# Editing an antibody Fv against the ferric uptake regulation protein

The starting design is an antibody Fv that sits across helices and adjoining loops of the ferric uptake regulation protein from Pseudomonadota. All structures and binding outcomes here are computed, not measured.

Target sequence: MPAMPALAALHDNAIRLIRDRDAIATAARVQVLRLLLATHATVSHQSLTQAALDEGQPLDKVTLYRVLDWLVAQGLAHSVTGQDRVRRFGIADVHHGHAHFECDACGQLFCLPERASLPMPAAPDGFEARRVDITIHGRCAACARTARSNVLT

Starting design, numbered sequentially along each chain: VH: QVQLVQSGAEVKKPGASVKVSCKASGYTFTDYYMHWVRQAPGQGLEWMGYINAKNGDTSYHQNFKDRVTMTRDTSISTAYMELSRLRSDDTAVYYCARALEPRPSTFAFGIWGQGTTVTVSS VL: DIVMSQSPSSLSASVGDRVTITCKSSQSLYYSFTNKNYLAWYQQKPGKSPKLLIYWASTLQSGVPDRFSGSGSGTDFTLTISSLQPEDFATYYCQQTKYGWTFGQGTKLEIK

Folding the sequences together gives this model.
């Protein structure tokens, strides 16, 4: 089956990022990191399983979770659990801060732009902060429009 | 601002080689892939390949694989495309182009050089 | 290789007209994992470099006037100019970016 040649650029980047951690760039690690690099959104295990299958290189569930947990531990990925209790994964930014918007109506988790203008809370004196995770809860624009439309009907 | 400035026009005979340069400024050169695209007179755009500016890895379109070499010099933020065994149908404008974003997620070309005219004639 | 076909090859139009240009891909450009269509549109004026107008089929590049819009999904895509301006007379190219980088053959838009 023809590869997605545009993704070859992400393959080499994934290898480099893993090797920068003095780690072995196994096929599974490279595949999962490359998929995370291909998107700006957070994705579920199910989405990653389907993407691997669509590429003709399927990953079993145990291997996929082991790789994802390893990527999070290495600071190459981050995870967030939505209100639906589904754990989602995204590429980790070098700034170690992450902001998401979770829509209470549709359940989507939107990645906010890196270095969004949201204030970063300060840690107490003497505490050493390692990262900050921020989630805004509300209605996304589409769901807010739908709610307004329903009221006017 | 962000610019890609290419070397000047070239006139070559069949069988020769040409090396076109593309100097980048206004951004971190090693964060982006550099692509090369050519356009024969009156014709459309033809993708030739890319180079990873950080590590020098390349990928070439099969039509050029035997004749093209892409390199870069990170100390002067410059990419190069060399095409050998030139034929008259290699007469074209050659462009360098940079991806839109440092992490290539759109894969579209947001910044283009001004083009280098290469004329191959007997 | 993927075949990218544009239609029409050329057209004449007047300032103020609504213009549509189509692009057809031999394979789907939709990628379900990202929920994006990997299709871009470029404008090129004679003697000039191409200029990116639209990426992901419908996302307008920064600095591009909003009279330009893109639509379509899968294999069929459309570039629309809602009210043609004198500076819009150019050649337009679609480009697929899912299976490498392949341009359509171009559509020349001329002043009538």
């Amino acid at each position: 089956m023809p590869a997605m040649p545009a993704l070859a650029a992400l393959h080499d980047n994934a290898i480099r990022l893993i090797r920068d951690r003095d780690a072995i760039a196994t096929a599974a690690r490279v595949q999962v990191l490359r998929l995370l690099l291909a998107t700006h959104a957070t994705v579920s295990h199910q989405s990653l399983t389907q993407a691997a299958l669509d590429e003709g290189q399927p990953l079993d569930k145990v291997t996929l979770y082991r790789v994802l947990d390893w990527l999070v531990a290495q600071g190459l990925a981050h995870s967030v659990t939505g209100q639906d209790r589904v754990r989602r994964f995204g590429i980790a930014d070098v700034h170690h801060g992450h902001a998401h918007f979770e829509c209470d109506a549709c359940g989507q988790l939107f990645c906010l732009p890196e270095r969004a203008s949201l204030p970063m809370p300060a840690a107490p004196d003497g505490f050493e902060a390692r990262r900050v995770d921020i989630t805004i809860h509300g209605r996304c624009a589409a769901c807010a429009r739908t709610a307004r439309s329903n009221v006017l009907t | 601002q962000v610019q890609l400035v290419q070397s000047g026009a070239e006139v070559k005979k069949p069988g020769a080689s040409v090396k076109v340069s593309c100097k980048a400024s206004g951004y971190t050169f090693t964060d982006y892939y550099m692509h090369w695209v050519r356009q024969a007179p009156g014709q459309g755009l033809e993708w030739m390949g890319y180079i990873n500016a950080k590590n020098g890895d390349t990928s070439y379109h099969q039509n050029f694989k035997d004749r093209v070499t892409m390199t870069r010099d990170t100390s002067i933020s410059t990419a190069y495309m060399e095409l050998s065994r030139l034929r008259s149908d290699d007469t074209a404008v050659y462009y360098c182009a940079r991806a839109l974003e440092p992490r290539p997620s759109t894969f579209a070309f947001g910044i283009w050089g001004q083009g280098t005219t290469v004329t191959v004639s007997s | 290789d993927i075949v990218m076909s544009q239609s029409p090859s050329s057209l004449s139009a007047s300032v103020g007209d609504r213009v549509t240009i189509t692009c057809k891909s031999s394979q789907s450009l939709y990628y379900s994992f990202t929920n994006k269509n990997y299709l871009a549109w470029y404008q090129q004026k004679p003697g000039k470099s191409p200029k990116l107008l639209i990426y992901w089929a419908s996302t307008l590049q920064s600095g591009v006037p909003d009279r330009f819009s893109g639509s379509g999904s899968g294999t069929d895509f459309t570039l629309t100019i809602s009210s043609l301006q004198p500076e819009d007379f150019a050649t337009y190219y679609c480009q697929q970016t899912k299976y490498g980088w392949t341009f359509g053959q171009g559509t020349k838009l001329e002043i009538k």

Light-chain F33 nestles among target L35, T39, V43, L48 and A51, while CDR-L3 covers target M4 and A6. CDR-H3 touches target L10 and hydrogen-bonds to target H40, and CDR-H2 faces target R16. Each candidate is compared with the working design, the best so far.

## Heavy-chain Y33S; light-chain Y38I and Y99F

What happens when these three tyrosines are replaced?

Prediction: The candidate is far less likely to bind, by the model. Heavy-chain Y33 rests on target A9 and hydrogen-bonds to its backbone, light-chain Y38 grazes target A38, and light-chain Y99 meets target M4. The candidate cannot be placed reliably, so lost aromatic contact is only a possible explanation.

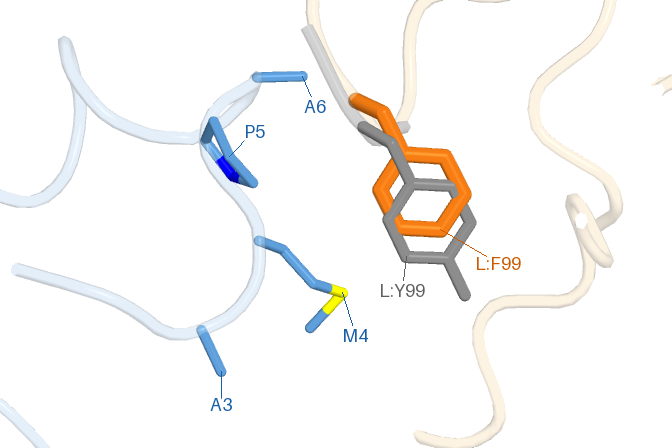
Light-chain Y99F, old side chain gray and new orange, with target A3, M4, P5 and A6 in blue. The close-ups each come from a single predicted structure, whose polar contacts are dashed; the description keeps to bonds found in a majority of the models.

## Heavy-chain Y33R and P104L; light-chain Y31N

How do open-chain residues fare in place of these rings?

Prediction: They make a much poorer predicted binder, with no dependable pose. The original residues touch target A9, L10 and M4, respectively. Arginine and asparagine may suit such nonpolar partners badly, but no edit is isolated.

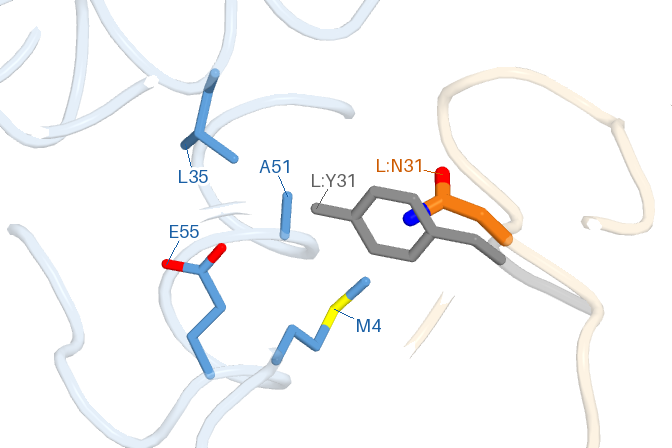
Light-chain Y31N, laid onto the earlier pose, with target M4, L35, A51 and E55.

## Light-chain F33I

What does isoleucine do at this CDR-L1 position?

Prediction: F33I is predicted to diminish binding sharply. Phenylalanine fills the largely hydrophobic patch around target L35, V43 and L48. Isoleucine's contacts are uncertain, but its shorter, branched side chain probably cannot cover the same surface.

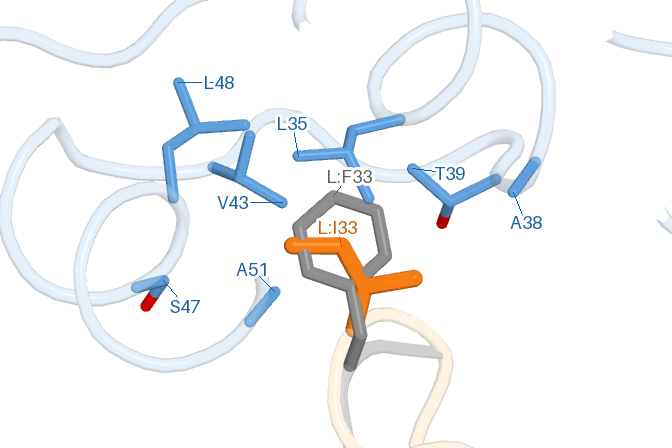
Light-chain F33I with target L35, T39, V43, L48 and A51.

## Heavy-chain Y33F and F107K; light-chain T34K

What follows from removing a tyrosine hydroxyl and adding two lysines?

Prediction: The combination is predicted to be severely damaging, and no reliable pose emerges. Heavy-chain Y33F removes the hydroxyl available to target A9's backbone. Heavy-chain F107K puts charge where a ring meets target A6, L7 and L10, plausibly a poor match. Light-chain T34 only brushes target A38 and T39.

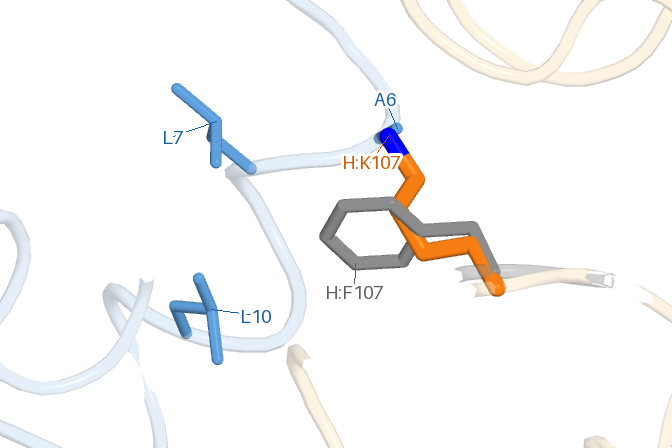
Heavy-chain F107K, overlaid on the earlier pose, with target A6, L7 and L10.

## Heavy-chain E101D; light-chain K98L and W101Y

How does a shorter acid combine with these CDR-L3 edits?

Prediction: The set is predicted to be tolerated, with about the same result, so the working design stays. Heavy-chain D101 loses glutamate's hydrogen bond to target H40, presumably through shorter reach. Light-chain L98 trades lysine's packing against target M4 for glancing contact along M4 to L7, while light-chain Y101 still meets target A6.

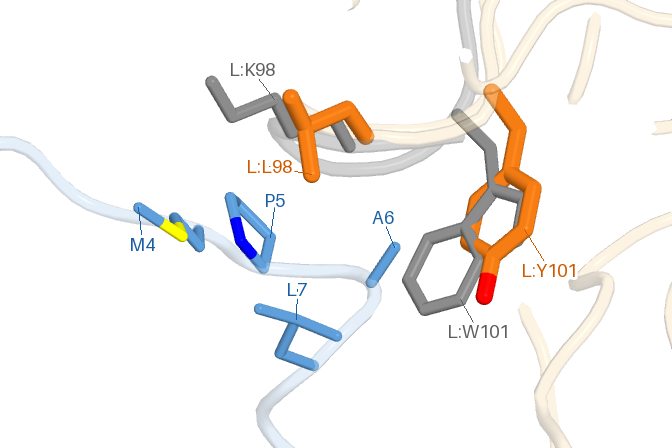
Light-chain K98L and W101Y with target M4, P5, A6 and L7.

## Heavy-chain K54R; light-chain Y31T and T97K

What comes of arginine, threonine and lysine here?

Prediction: By the model, binding is much less likely, and the new contacts are unresolved. Heavy-chain K54R keeps a positive charge at a position near target R16. Light-chain Y31T removes a ring from target M4, and light-chain T97K adds charge where threonine skims target A6. Any of these could contribute.

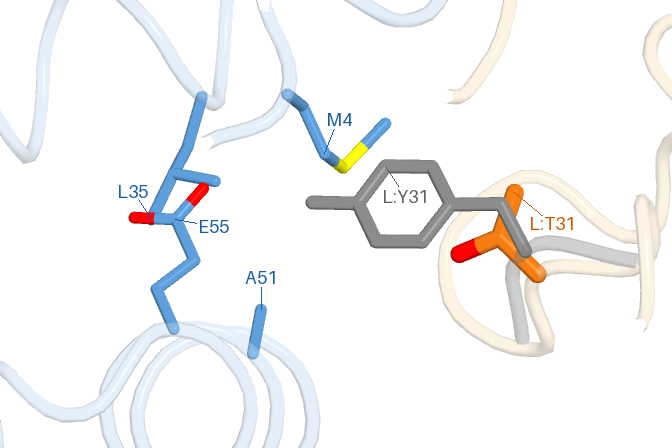
Light-chain Y31T, placed on the earlier pose, with target M4, L35, A51 and E55.

## Light-chain F33L

How does leucine compare with phenylalanine?

Prediction: F33L gives a poorer predicted binder, without a trustworthy pose. The drop is smaller than with isoleucine, but both suggest that the patch around target L35 and L48 favors a broad, flat ring over hydrophobicity alone.

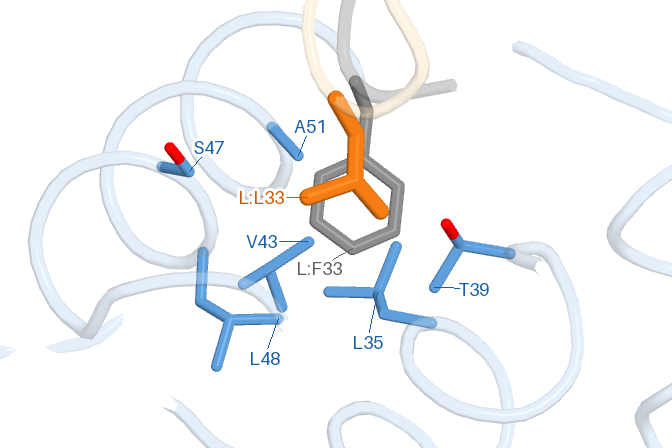
Light-chain F33L with target L35, T39, V43, L48 and A51.

## Heavy-chain F107L; light-chain Y99W and G100V

What if CDR-H3 loses bulk while CDR-L3 gains it?

Prediction: These edits are predicted to diminish binding greatly. Heavy-chain F107 covers target A6, L7 and L10, light-chain Y99 touches target M4, and light-chain G100 grazes target P5 and A6. A gap or crowding could follow, but the pose is too uncertain to tell.

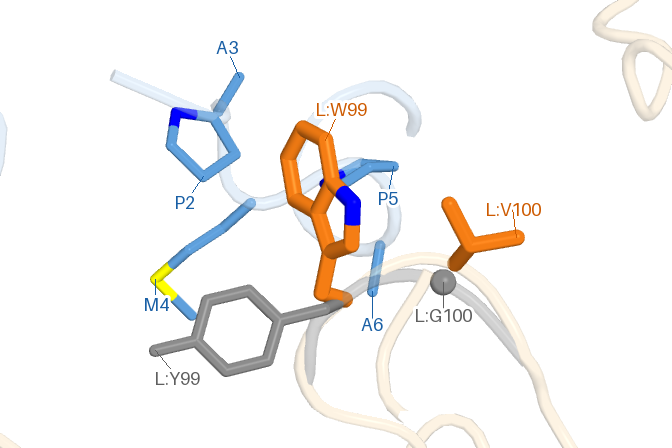
Light-chain Y99W and G100V, laid onto the earlier pose, with target P2 through A6.

## Heavy-chain F107G; light-chain Y99F and G100E

What about glycine, phenylalanine and glutamate at the same positions?

Prediction: This candidate is less likely to bind, by the model, and its placement is unclear. It loses the ring against target L10 and adds an acid where glycine borders nonpolar target P5 and A6. Either may matter more than the conservative light-chain Y99F.

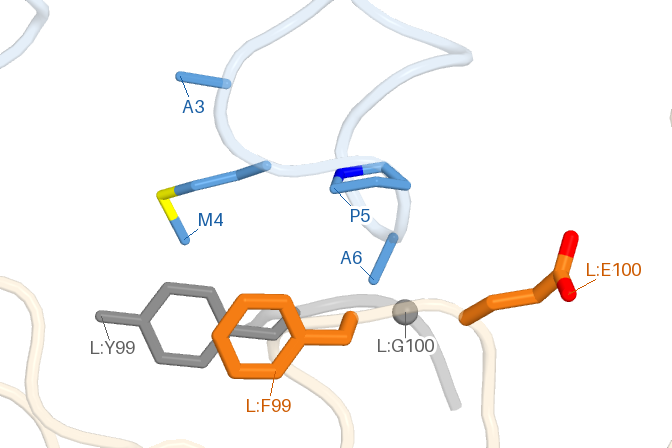
Light-chain Y99F and G100E with target A3, M4, P5 and A6.

## Light-chain S32V

What does valine change beside light-chain F33?

Prediction: S32V is predicted to be highly damaging, leaving no reliable pose. Serine only brushes target D54, so the contacts hardly explain the size of the effect. Valine may suit the acid poorly or distort the loop.

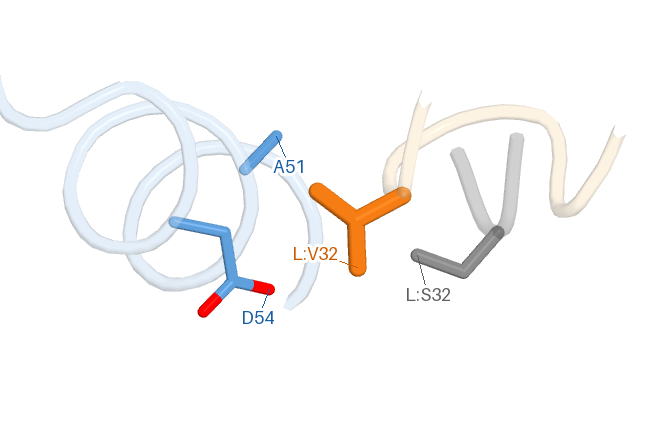
Light-chain S32V with target A51 and D54.

## Light-chain W101Y

How does this smaller aromatic fare alone?

Prediction: W101Y is predicted to boost binding and enters the working design. Tyrosine touches target A6, as tryptophan does. Target M4 gains packing from heavy-chain W47 and loses it from light-chain K98 and Y99. Heavy-chain R103 settles against target H40, and heavy-chain K54 no longer sits near the like charge of target R16. The benefit may therefore be indirect.

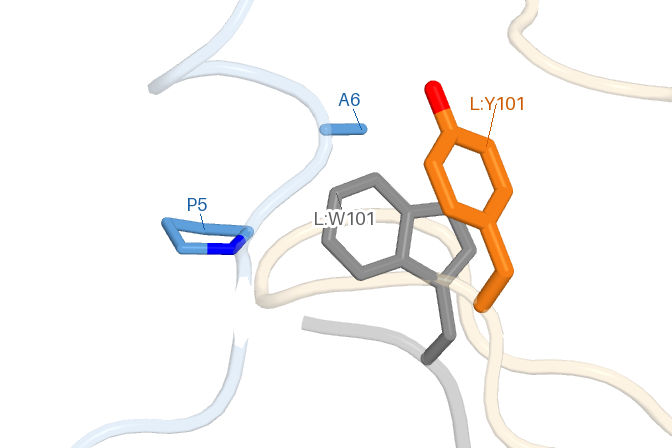
Light-chain W101Y with target P5 and A6.

## Heavy-chain S105N and F107G; light-chain G100S

How does the updated design respond to these loop edits?

Prediction: It becomes a poorer predicted binder, in a shifted pose. Heavy-chain N105 loses serine's hydrogen bond to target H40, and heavy-chain G107 gives up target A6, L7 and L10. Light-chain S100 just reaches target A6. The heavy-chain losses plausibly contribute, though neither is isolated.

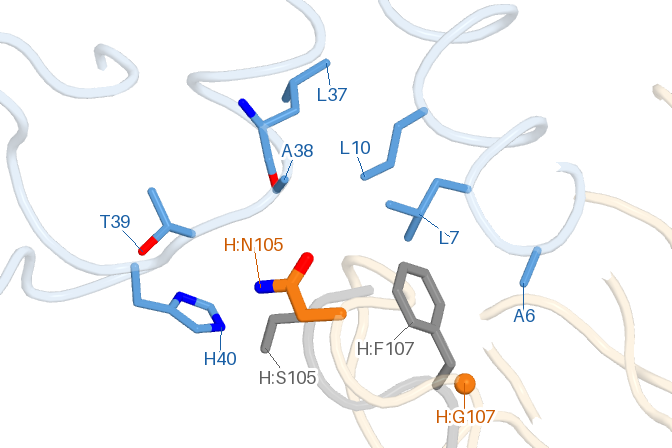
Heavy-chain S105N and F107G with target A6, L7, L10 and H40.

## Light-chain G100S

What does this serine do by itself?

Prediction: G100S is predicted to be damaging. Glycine skims target M4, P5 and A6, whereas serine presses against P5 and the pose moves. Heavy-chain P104 gains target L37 and light-chain Y99 regains target M4, but heavy-chain W47 leaves M4 and heavy-chain R103 loses packing against target H40 and I91. The losses apparently outweigh the gains.

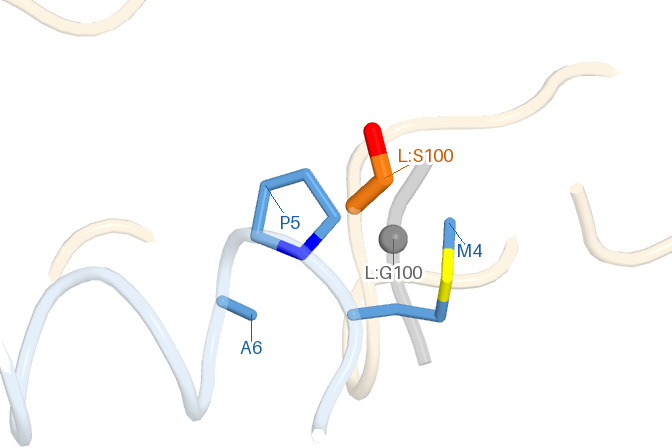
Light-chain G100S with target M4, P5 and A6.

## Heavy-chain E101D; light-chain Y31N and T59L

What results from two shorter side chains and a CDR-L2 leucine?

Prediction: The model rates this candidate far less likely to bind and cannot place it confidently. In the working design, heavy-chain E101 hydrogen-bonds to target H40, while light-chain Y31 touches target L7 and hydrogen-bonds to target E55. Shorter replacements may not reach. Light-chain T59 has no consistent target contact.

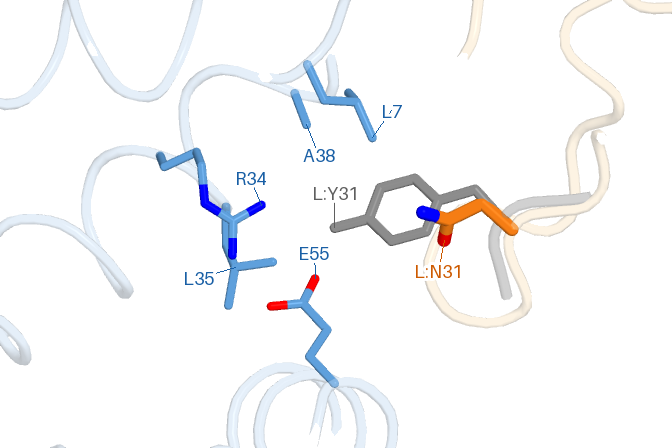
Light-chain Y31N, overlaid on the earlier pose, with target L7, L35 and E55.

## Heavy-chain D57E

What does a longer acid do in CDR-H2?

Prediction: D57E is predicted to be tolerated, with no clear gain, and is not kept. Both acids form a salt bridge with target R16, suggesting that charge matters more than length. Heavy-chain W47 loses target M4 at no evident cost.

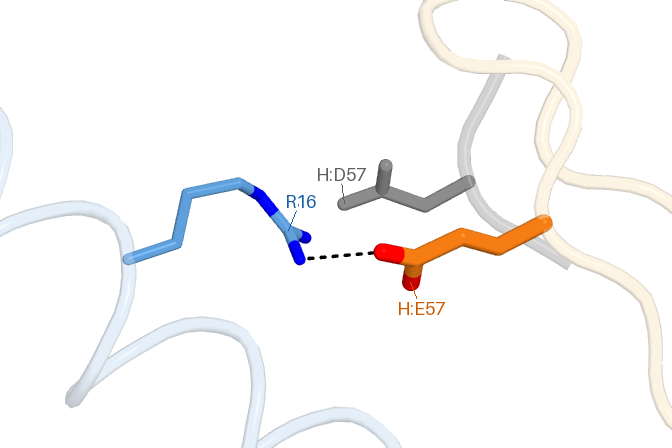
Heavy-chain D57E with target R16.

## Heavy-chain N55Y; light-chain K98L and G100S

What happens when a CDR-H2 tyrosine joins these CDR-L3 edits?

Prediction: The result is a far better predicted binder, and all three edits carry forward. Where heavy-chain N55 grazes target R16, tyrosine lies against R16 and D20 and hydrogen-bonds to D20. Light-chain K98L exchanges target L7 for P5, and light-chain S100 makes no steady contact.

The pose shifts, bringing light-chain T34 onto target T39 and light-chain W56 onto target H40, while heavy-chain R103 loses its H40 packing. Tyrosine's ring and hydroxyl plausibly suit the arginine and aspartate, but no edit earns sole credit. G100S, unfavorable alone, may depend on context or simply be outweighed.

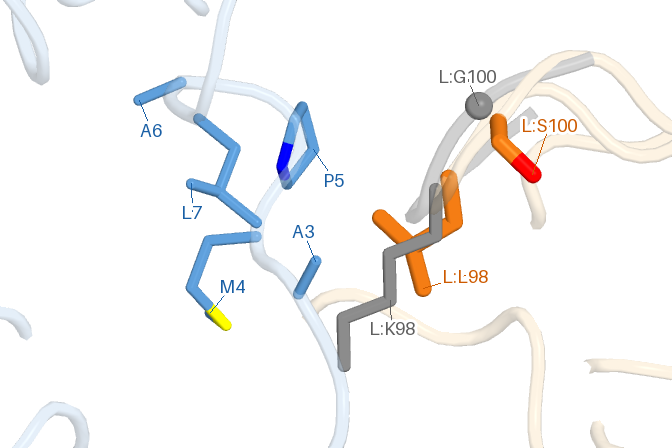
Light-chain K98L and G100S with target A3 through L7.

## Heavy-chain Y55K and R103F; light-chain W56H

How do lysine, phenylalanine and histidine fare at these sites?

Prediction: Together they are predicted to diminish binding steeply. Heavy-chain K55 still touches target R16, now like charge against like, but loses target D20. Heavy-chain R103F exchanges a faint touch on target L37 for packing against target N13. Light-chain H56 loses target H40, and heavy-chain P104 leaves target L10. Several losses may share responsibility.

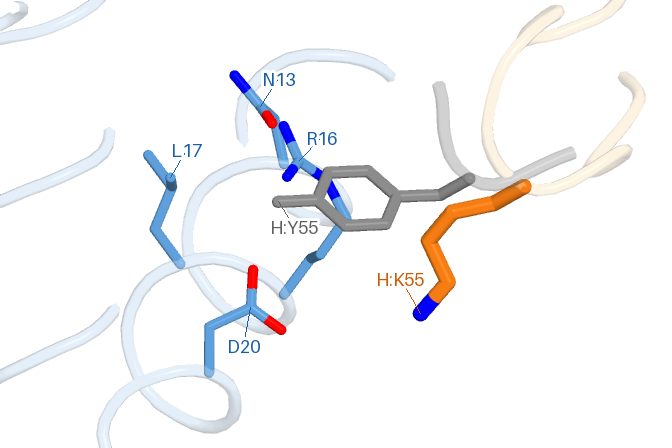
Heavy-chain Y55K with target N13, R16, L17 and D20.

## Which design ranks highest?

The design carrying heavy-chain N55Y and light-chain K98L, G100S and W101Y is a far better predicted binder than the start, with a moderately confident interface.

Final sequence: VH: QVQLVQSGAEVKKPGASVKVSCKASGYTFTDYYMHWVRQAPGQGLEWMGYINAKYGDTSYHQNFKDRVTMTRDTSISTAYMELSRLRSDDTAVYYCARALEPRPSTFAFGIWGQGTTVTVSS VL: DIVMSQSPSSLSASVGDRVTITCKSSQSLYYSFTNKNYLAWYQQKPGKSPKLLIYWASTLQSGVPDRFSGSGSGTDFTLTISSLQPEDFATYYCQQTLYSYTFGQGTKLEIK

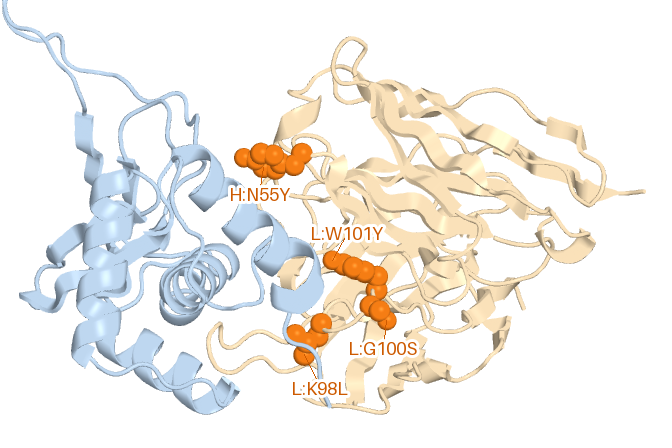
The final complex, target pale blue and binder pale orange, with side chains that differ from the start as orange spheres.

## What does this target want from a binder?

The predictions favor an aromatic ring at light-chain 33 for the patch around target L35 and L48, serine at light-chain 32 beside target D54, and tyrosine over tryptophan at light-chain 101. Either acid at heavy-chain 57 pairs with target R16. Single edits support these preferences.

Combined edits suggest, less firmly, heavy-chain Y33 against target A9, heavy-chain P104 and F107 against target L10, and heavy-chain Y55 across target R16 and D20. They also favor keeping light-chain Y31, placing light-chain L98 against target P5, and surrounding target H40 with light-chain W56 and hydrogen bonds from heavy-chain E101 and S105.

The predictions disfavor aliphatic replacements at light-chain 32 and 33 and, more tentatively, stripping away contacting rings or adding charge against the target's nonpolar N-terminal stretch.